The starting design is a nanobody that lies against a helical stretch of its target, a PKD domain-containing protein from an unclassified Flavobacterium, while its CDR3 runs alongside a neighbouring strand. The structures here are computed, and every statement about binding is inferred from them rather than measured.

The target, possibly one domain of the full protein: MKKIATFIILGVVFFMTNSCGKDVEESIIDCLGETALASVKYAADPANPKKINFTYQYDGKGTLHSVKWTFGDGKTETVNGNTVSHIYETAGGYSAEGDAVVSINKSQCTLIHKKGVTVE

The starting nanobody: QVQLVESGGGSVQAGGSLRLSCAASGTTSSIRVVGWFRQAPGKEREGVAALNLVTGGTYYADSVKGRFTVSLDNAKNTVYLQMNSLKPEDTALYYCAAAPGRVLGRHSPRILAYWGQGTQVTVSA

Predicted starting complex, target first:
């Protein structure tokens, strides 16, 4: 479609312009690269070994908005920062996941990182 | 659950060509996108090329457009980066990364990425 249009409109309202619909692949490579700049860390609380303090570490140039945590025991929690504490009822090994919403330039990404957690 | 192994790096004179391979193993049927990245000493990692395995769509950085081509060999679970007309500025450690499925057709991708270890490309003047 030419950018004119027919206005005819005028009209015109535009729906098919490539200028706003950036390539999916360009958004993907931006977000894919950011995964290398993020990770999940944890430490047990000194006073309670079943209380795990999680940090979603993001070292990129974007802005981290929120993290949805999935703790591996069937529980989840979404926070508007990069840290959360969780108390596990039973000692054991768990796979925790942090799904962080990050904005970088004109892209918004959800960066997913997992971490094996040993709870004593 | 996906392992990526890059190969095909090496030393070449300016103007030469190399083909990098990104071989995938494990639960590869879920992978929908592959990207190539590079990092030169003292510089930040940069995106070089991407391939959407569902649509065949591609992305190339301006610095490599017209010289590099990404392609897929489905039978070998391998994505290639053909690098032609190489310049000393292309010298870097090259990585592939791959991600599964919920990224297609979205402006806000959800990415759980697998990364390879990298393969060195050195282009001498």
């Amino acid at each position: 479609m030419k950018k004119i249009a027919t206005f005819i409109i005028l009209g015109v309202v535009f729906f098919m312009t490539n200028s706003c619909g950036k390539d999916v692949e360009e958004s993907i490579i931006d977000c894919l690269g950011e995964t290398a700049l993020a990770s999940v860390k944890y430490a047990a609380d000194p006073a309670n070994p079943k209380k795990i303090n999680f940090t979603y570490q993001y070292d990129g140039k974007g802005t981290l908005h929120s993290v949805k945590w999935t703790f591996g025991d069937g529980k989840t929690e979404t926070v508007n920062g990069n840290t959360v504490s969780h108390i596990y009822e039973t000692a054991g090994g768990y796979s925790a996941e942090g799904d962080a919403v990050v904005s970088i330039n004109k892209s918004q990404c959800t960066l997913i990182h997992k971490k094996g957690v040993t709870v004593e | 659950q996906v392992q990526l192994v890059e190969s095909g790096g090496g030393s070449v004179q300016a103007g030469g060509s190399l083909r990098l391979s990104c071989a995938a193993s494990g639960t590869t049927s879920s992978i929908r996108v592959v990207g190539w990245f590079r990092q030169a000493p003292g510089k930040e990692r940069e995106g070089v090329a991407a391939l959407n395995l569902v649509t065949g769509g591609t992305y190339y950085a301006d610095s490599v457009k017209g010289r590099f081509t990404v392609s897929l060999d489905n039978a070998k679970n391998t994505v290639y980066l053909q690098m032609n007309s190489l310049k000393p500025e292309d010298t870097a450690l090259y990585y592939c990364a791959a991600a599964p499925g919920r990224v297609l057709g979205r402006h806000s991708p959800r990415i759980l990425a697998y990364w390879g270890q990298g393969t060195q490309v050195t282009v001498s003047a």

Residues are numbered sequentially along each chain, not by an antibody scheme. The target's helical I28, I29 and L32 form a hydrophobic patch, covered by binder V33, F37, A50, Y59, A97 and V103. In CDR3, P109 and I111 make backbone hydrogen bonds to the target strand at T110 and I112, and their side chains reach back to the helix. Each edit is compared with the parent sequence, the best design up to that point.

The first step, R110->P + L112->P in CDR3, ranks far lower, and no reliable pose emerges. In the parent, R110 forms a salt bridge with target D99 and rests on target T110 and I112, while L112 touches target I112 and K114. Proline has neither a charge nor a backbone NH, so two of them around binder I111 plausibly disrupt the strand pairing as well as the salt bridge. Their shares cannot be separated.

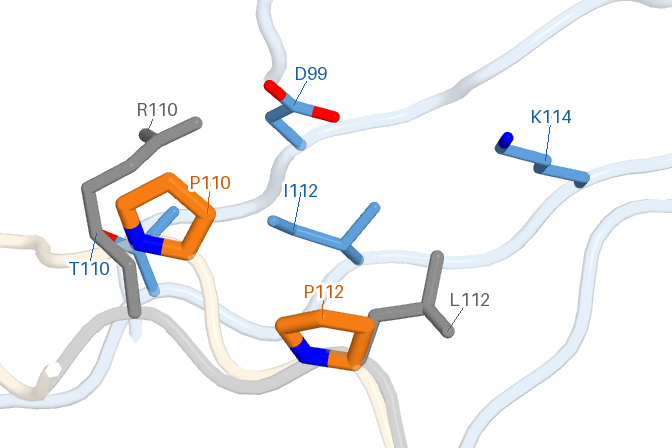
R110->P + L112->P laid onto the parent's pose near target D99, T110, I112 and K114, with old side chains gray, new ones orange and target residues blue. Only one of the repeated predictions is pictured each time, with dashes for its possible hydrogen bonds; the text goes by what most predictions agree on, which may be fewer bonds.

A97->Y + G105->P, also in CDR3, is predicted to be very harmful, again leaving the pose uncertain. The small A97 sits against target L32, where a tyrosine may not fit. G105 only grazes target V24, but proline could deny the loop a bend that glycine allows. Either edit could be responsible.

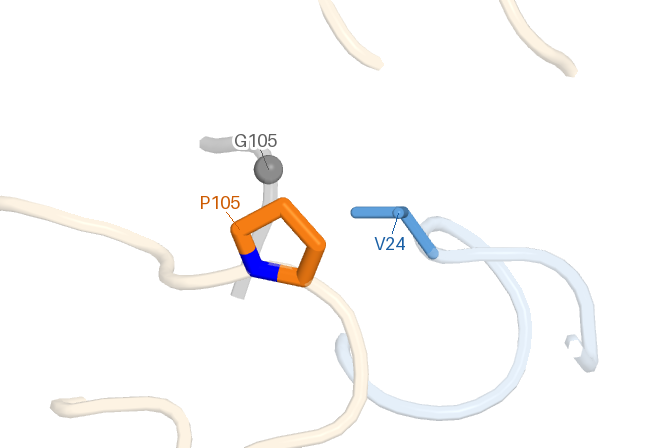
G105->P laid onto the parent's pose, beside target V24.

With R110->F alone, predicted affinity decreases sharply, and the model cannot place the binder with confidence. Phenylalanine could in principle cover target T110 and I112, but it cannot pair with target D99. The arginine's charge therefore seems to matter more than hydrophobic bulk.

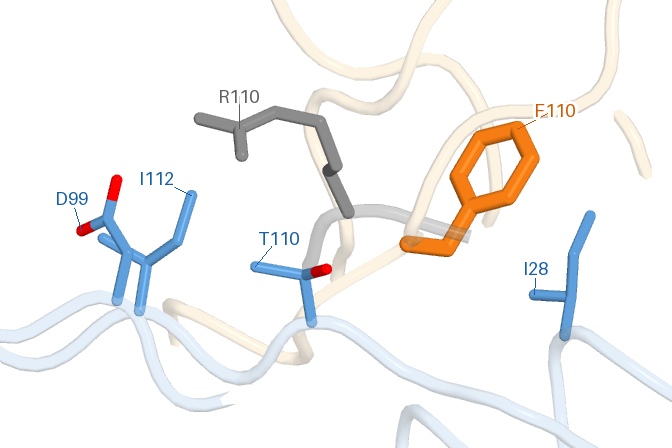
R110->F laid onto the parent's pose, among target I28, D99, T110 and I112.

G101->L leaves the ranking about where it was. The CDR3 glycine has no lasting contact, whereas leucine reaches target I28. Binder V103 loses its own contact with I28, however, so one hydrophobic partner may simply replace another. The parent is kept.

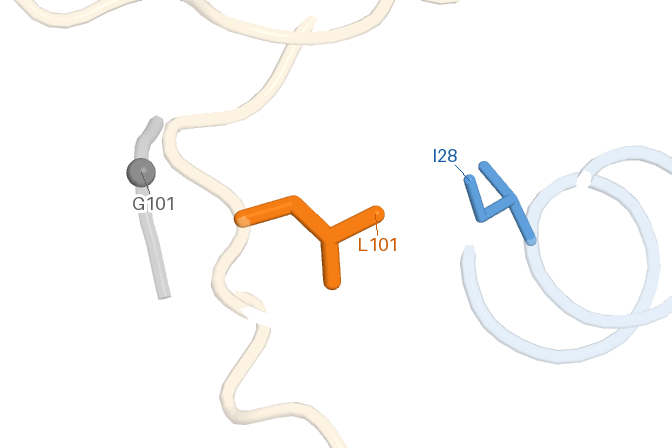
G101->L near target I28, with the old binder laid onto the new pose.

V103->P + P109->F outperforms the parent in silico. P103 gives up the valine's contact with target I28. F109 covers target S27, I28 and C31 as the proline did, keeps the backbone bond to target T110 and adds one to target Q108. Binder V33 also gains contact with target L32, and binder A50 and N52 with target I28. A backbone NH freed for strand pairing and a broad ring against the helix make an attractive explanation, though neither edit is tested alone. Both pass into the new parent sequence.

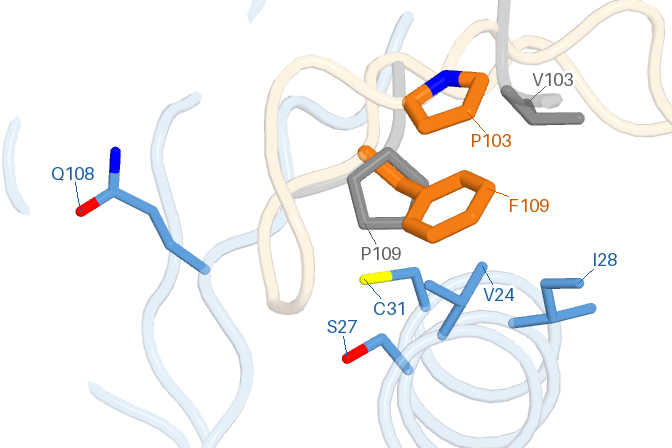
P109->F and V103->P, with target V24, S27, I28, C31 and Q108.

Predicted affinity increases with P100->E, which is carried forward. Neither residue at this CDR3 position holds a steady contact with the target. The pose shifts: binder H107 gains a hydrogen bond to target S27, while binder V33 leaves target L32 and binder A50 leaves target I28 and I29. Removing the proline may let the loop settle differently, but the contacts do not clearly explain the gain.

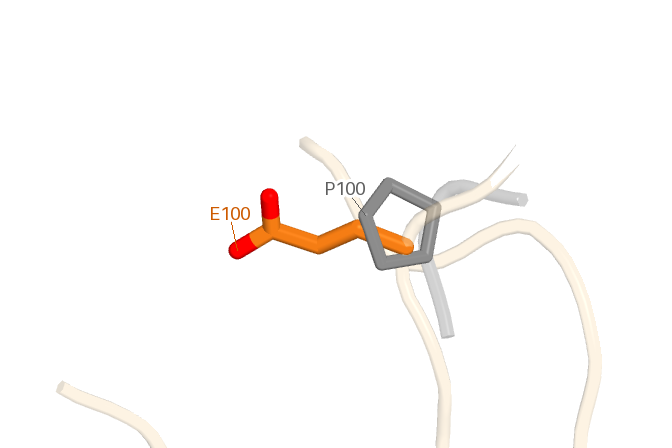
P100->E, with no target residue close enough to be drawn.

L112->I ranks far worse, conservative though it looks. Both side chains lie against target I112, so the contacts offer no explanation. One possibility is that branching close to the backbone is awkward beside the paired strand. Leucine stays.

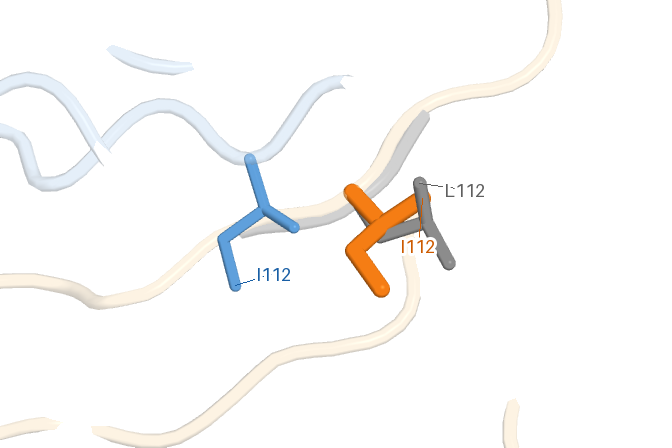
L112->I beside target I112, with the old binder laid onto the new pose.

In CDR2, Y59->W is predicted to be harmless but brings no advantage. Tryptophan covers the same target residues as tyrosine, E25, E26 and I29, so the larger ring apparently finds nothing more to hold.

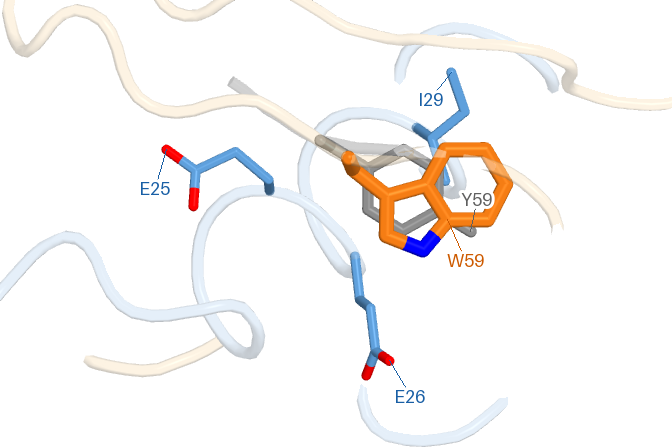
Y59->W against target E25, E26 and I29.

L112->R ranks level with the parent. Arginine keeps the contact with target I112, probably through its aliphatic stem, and also reaches target K114. Bringing those like charges together carries no evident cost, but the edit is not adopted.

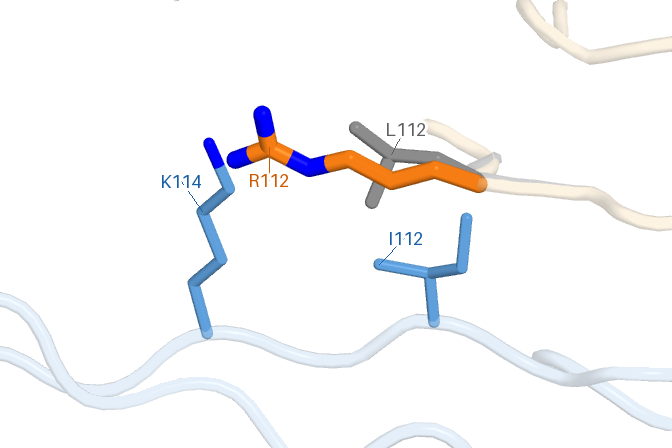
L112->R beside target I112 and K114.

V33->L + F109->R underperforms badly in silico. In CDR1, leucine touches target I28 just as valine does. R109 keeps both backbone bonds and the contact with target I28, and hydrogen bonds to target S27, but loses the ring's packing on target V24, S27 and C31. Binder H107 also loses its bond to target S27 and its contact with target K106. Trading an aromatic face for a charge on this largely nonpolar surface is a likely cause, although crowding by L33 cannot be excluded.

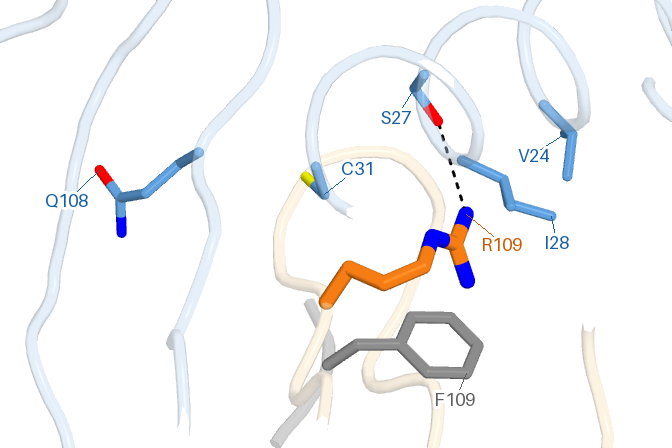
F109->R among target V24, S27, I28, C31 and Q108.

T55->S makes no real difference to predicted affinity. The CDR2 threonine scarcely reaches target E25, while serine forms a hydrogen bond with it. Such a bond at the rim competes with water, which may be why it earns nothing.

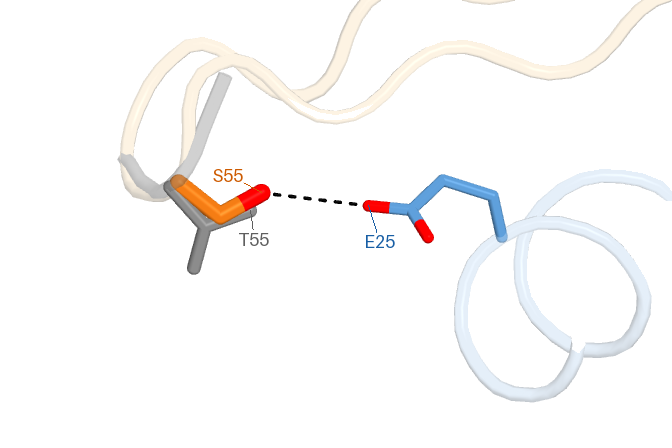
T55->S next to target E25.

G101->L, made on the current parent, ranks higher and is kept. Leucine again supplies a contact with target I28 that glycine lacks, while framework W115 loses its contact with target G33. The earlier trade with binder V103 no longer applies, because P103 has already left I28. The leucine may thus fill a vacancy, although the edits at binder positions 100 and 109 could also have changed its setting.

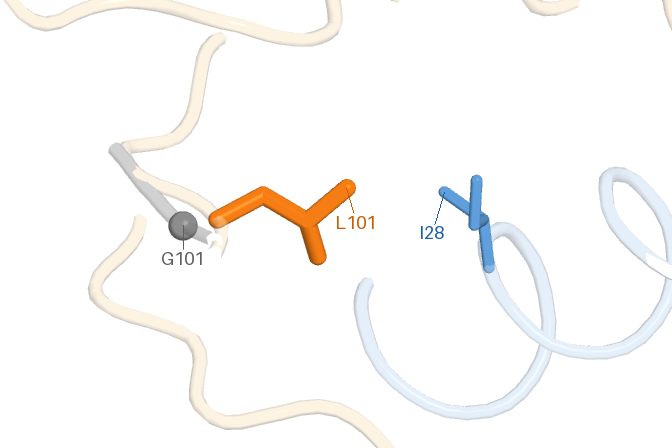
G101->L against target I28, with the old binder laid onto the new pose.

R106->I is predicted to be harmless, and no more than that. The CDR3 arginine forms a salt bridge with target D23, whereas isoleucine only brushes target V24. This bridge appears dispensable, in contrast to the one made by binder R110.

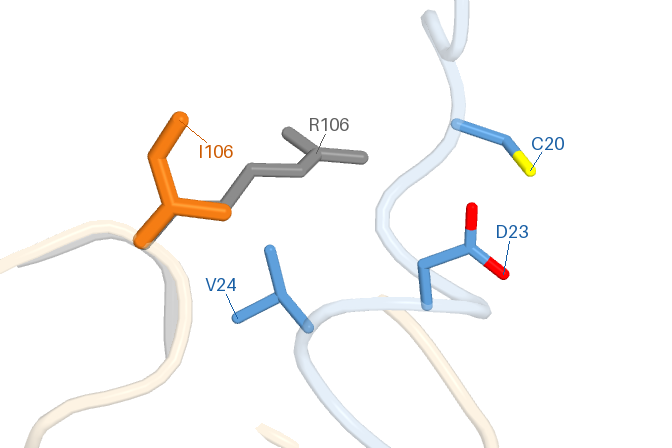
R106->I near target C20, D23 and V24.

The ranking holds steady with H107->F. Phenylalanine keeps the backbone bond to target Q108 and the contacts with target D23 and K106, and replaces the hydrogen bond to target S27 with packing on S27 and V24. Binder A50 regains target I29, and binder R106 loses its salt bridge. Gains and losses seem to balance, and histidine remains.

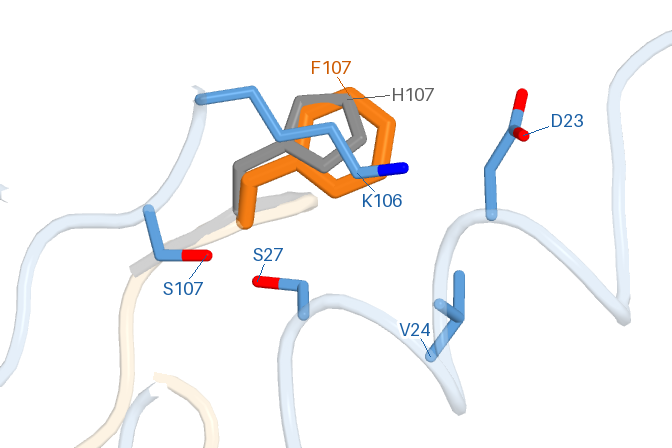
H107->F among target D23, V24, S27, K106 and S107.

L53->Y, in CDR2, ranks neither better nor worse. Neither side chain engages the target steadily, and the renewed contact between binder W115 and target G33 has no visible effect.

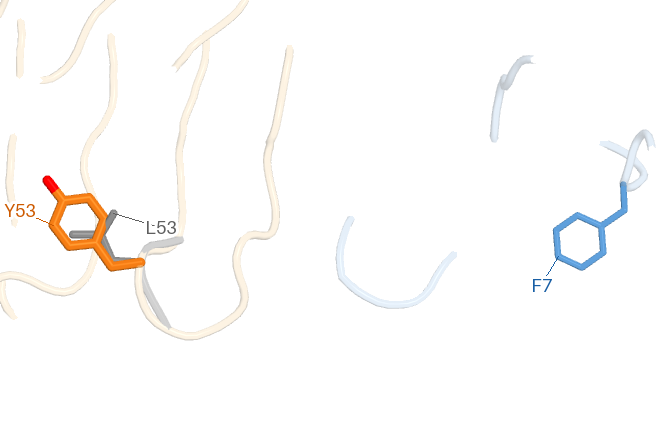
L53->Y, with target F7 drawn.

Predicted affinity is essentially unchanged by L112->E. Glutamate still lies on target I112 and adds a salt bridge to target K114, while the bridge from binder R106 to target D23 disappears. Since arginine fares about the same here, charge appears to count for little at this position.

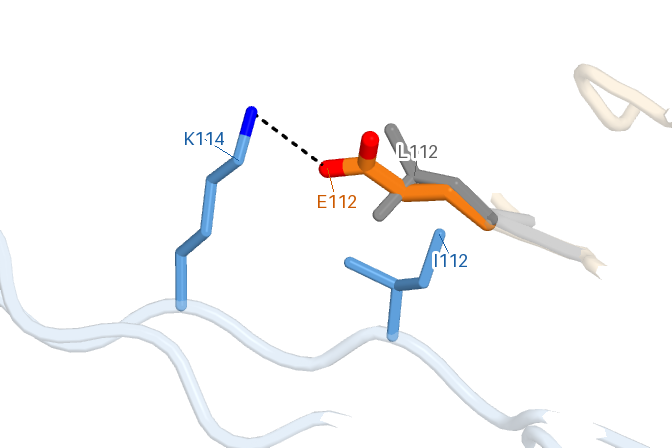
L112->E beside target I112 and K114.

T58->K performs on a par with the parent in silico. Both CDR2 side chains make only glancing contact with target E25, and the lysine forms no salt bridge despite its complementary charge. The parent stands.

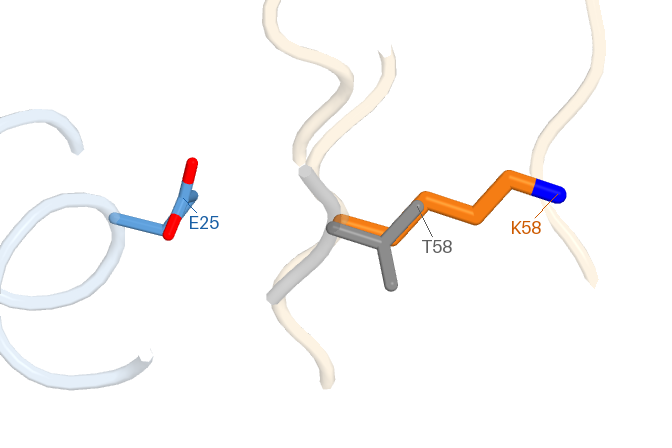
T58->K near target E25.

The best design overall carries P100->E + G101->L + V103->P + P109->F, all in CDR3. It ranks far higher than the start, and its interface is predicted with confidence.

Its sequence: QVQLVESGGGSVQAGGSLRLSCAASGTTSSIRVVGWFRQAPGKEREGVAALNLVTGGTYYADSVKGRFTVSLDNAKNTVYLQMNSLKPEDTALYYCAAAELRPLGRHSFRILAYWGQGTQVTVSA

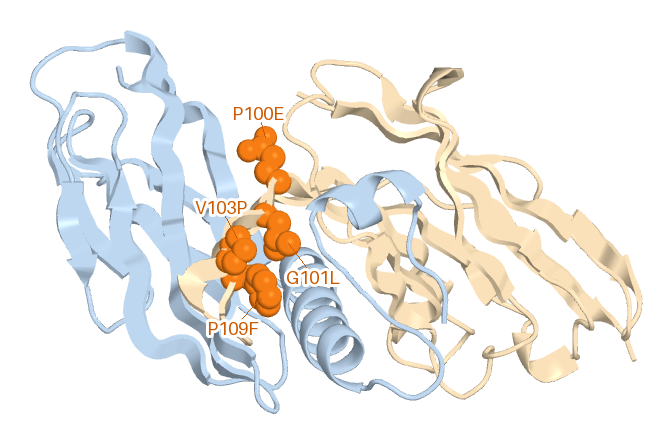
The final complex, with the target pale blue, the binder pale orange and the side chains that differ from the start as orange spheres.

The predictions favor a binder that pairs its backbone with the target strand from Q108 to I112 while covering the adjacent helix with nonpolar side chains. Binder positions 107 and 109 to 111 form the core. Position 107 accepts histidine or phenylalanine, and the favored designs have an aromatic ring at 109 over target S27, I28 and C31. Arginine at 110 faces target D99 and, in the final model, E97, and isoleucine at 111 rests on target C31, L32 and T35. Leucine at 101 is favored against target I28 in the remodelled loop, while binder V33, F37, Y59, A97 and W115 complete the cover of the helix.

The predictions argue against losing the arginine at binder position 110, and against isoleucine at 112, where leucine, arginine and glutamate are all tolerated. Prolines at 110 and 112, tyrosine at 97 with proline at 105, and leucine at 33 with arginine at 109 are disfavored as pairs. Extra polar contacts at the rim, toward target E25 or K114, bring no predicted gain in affinity.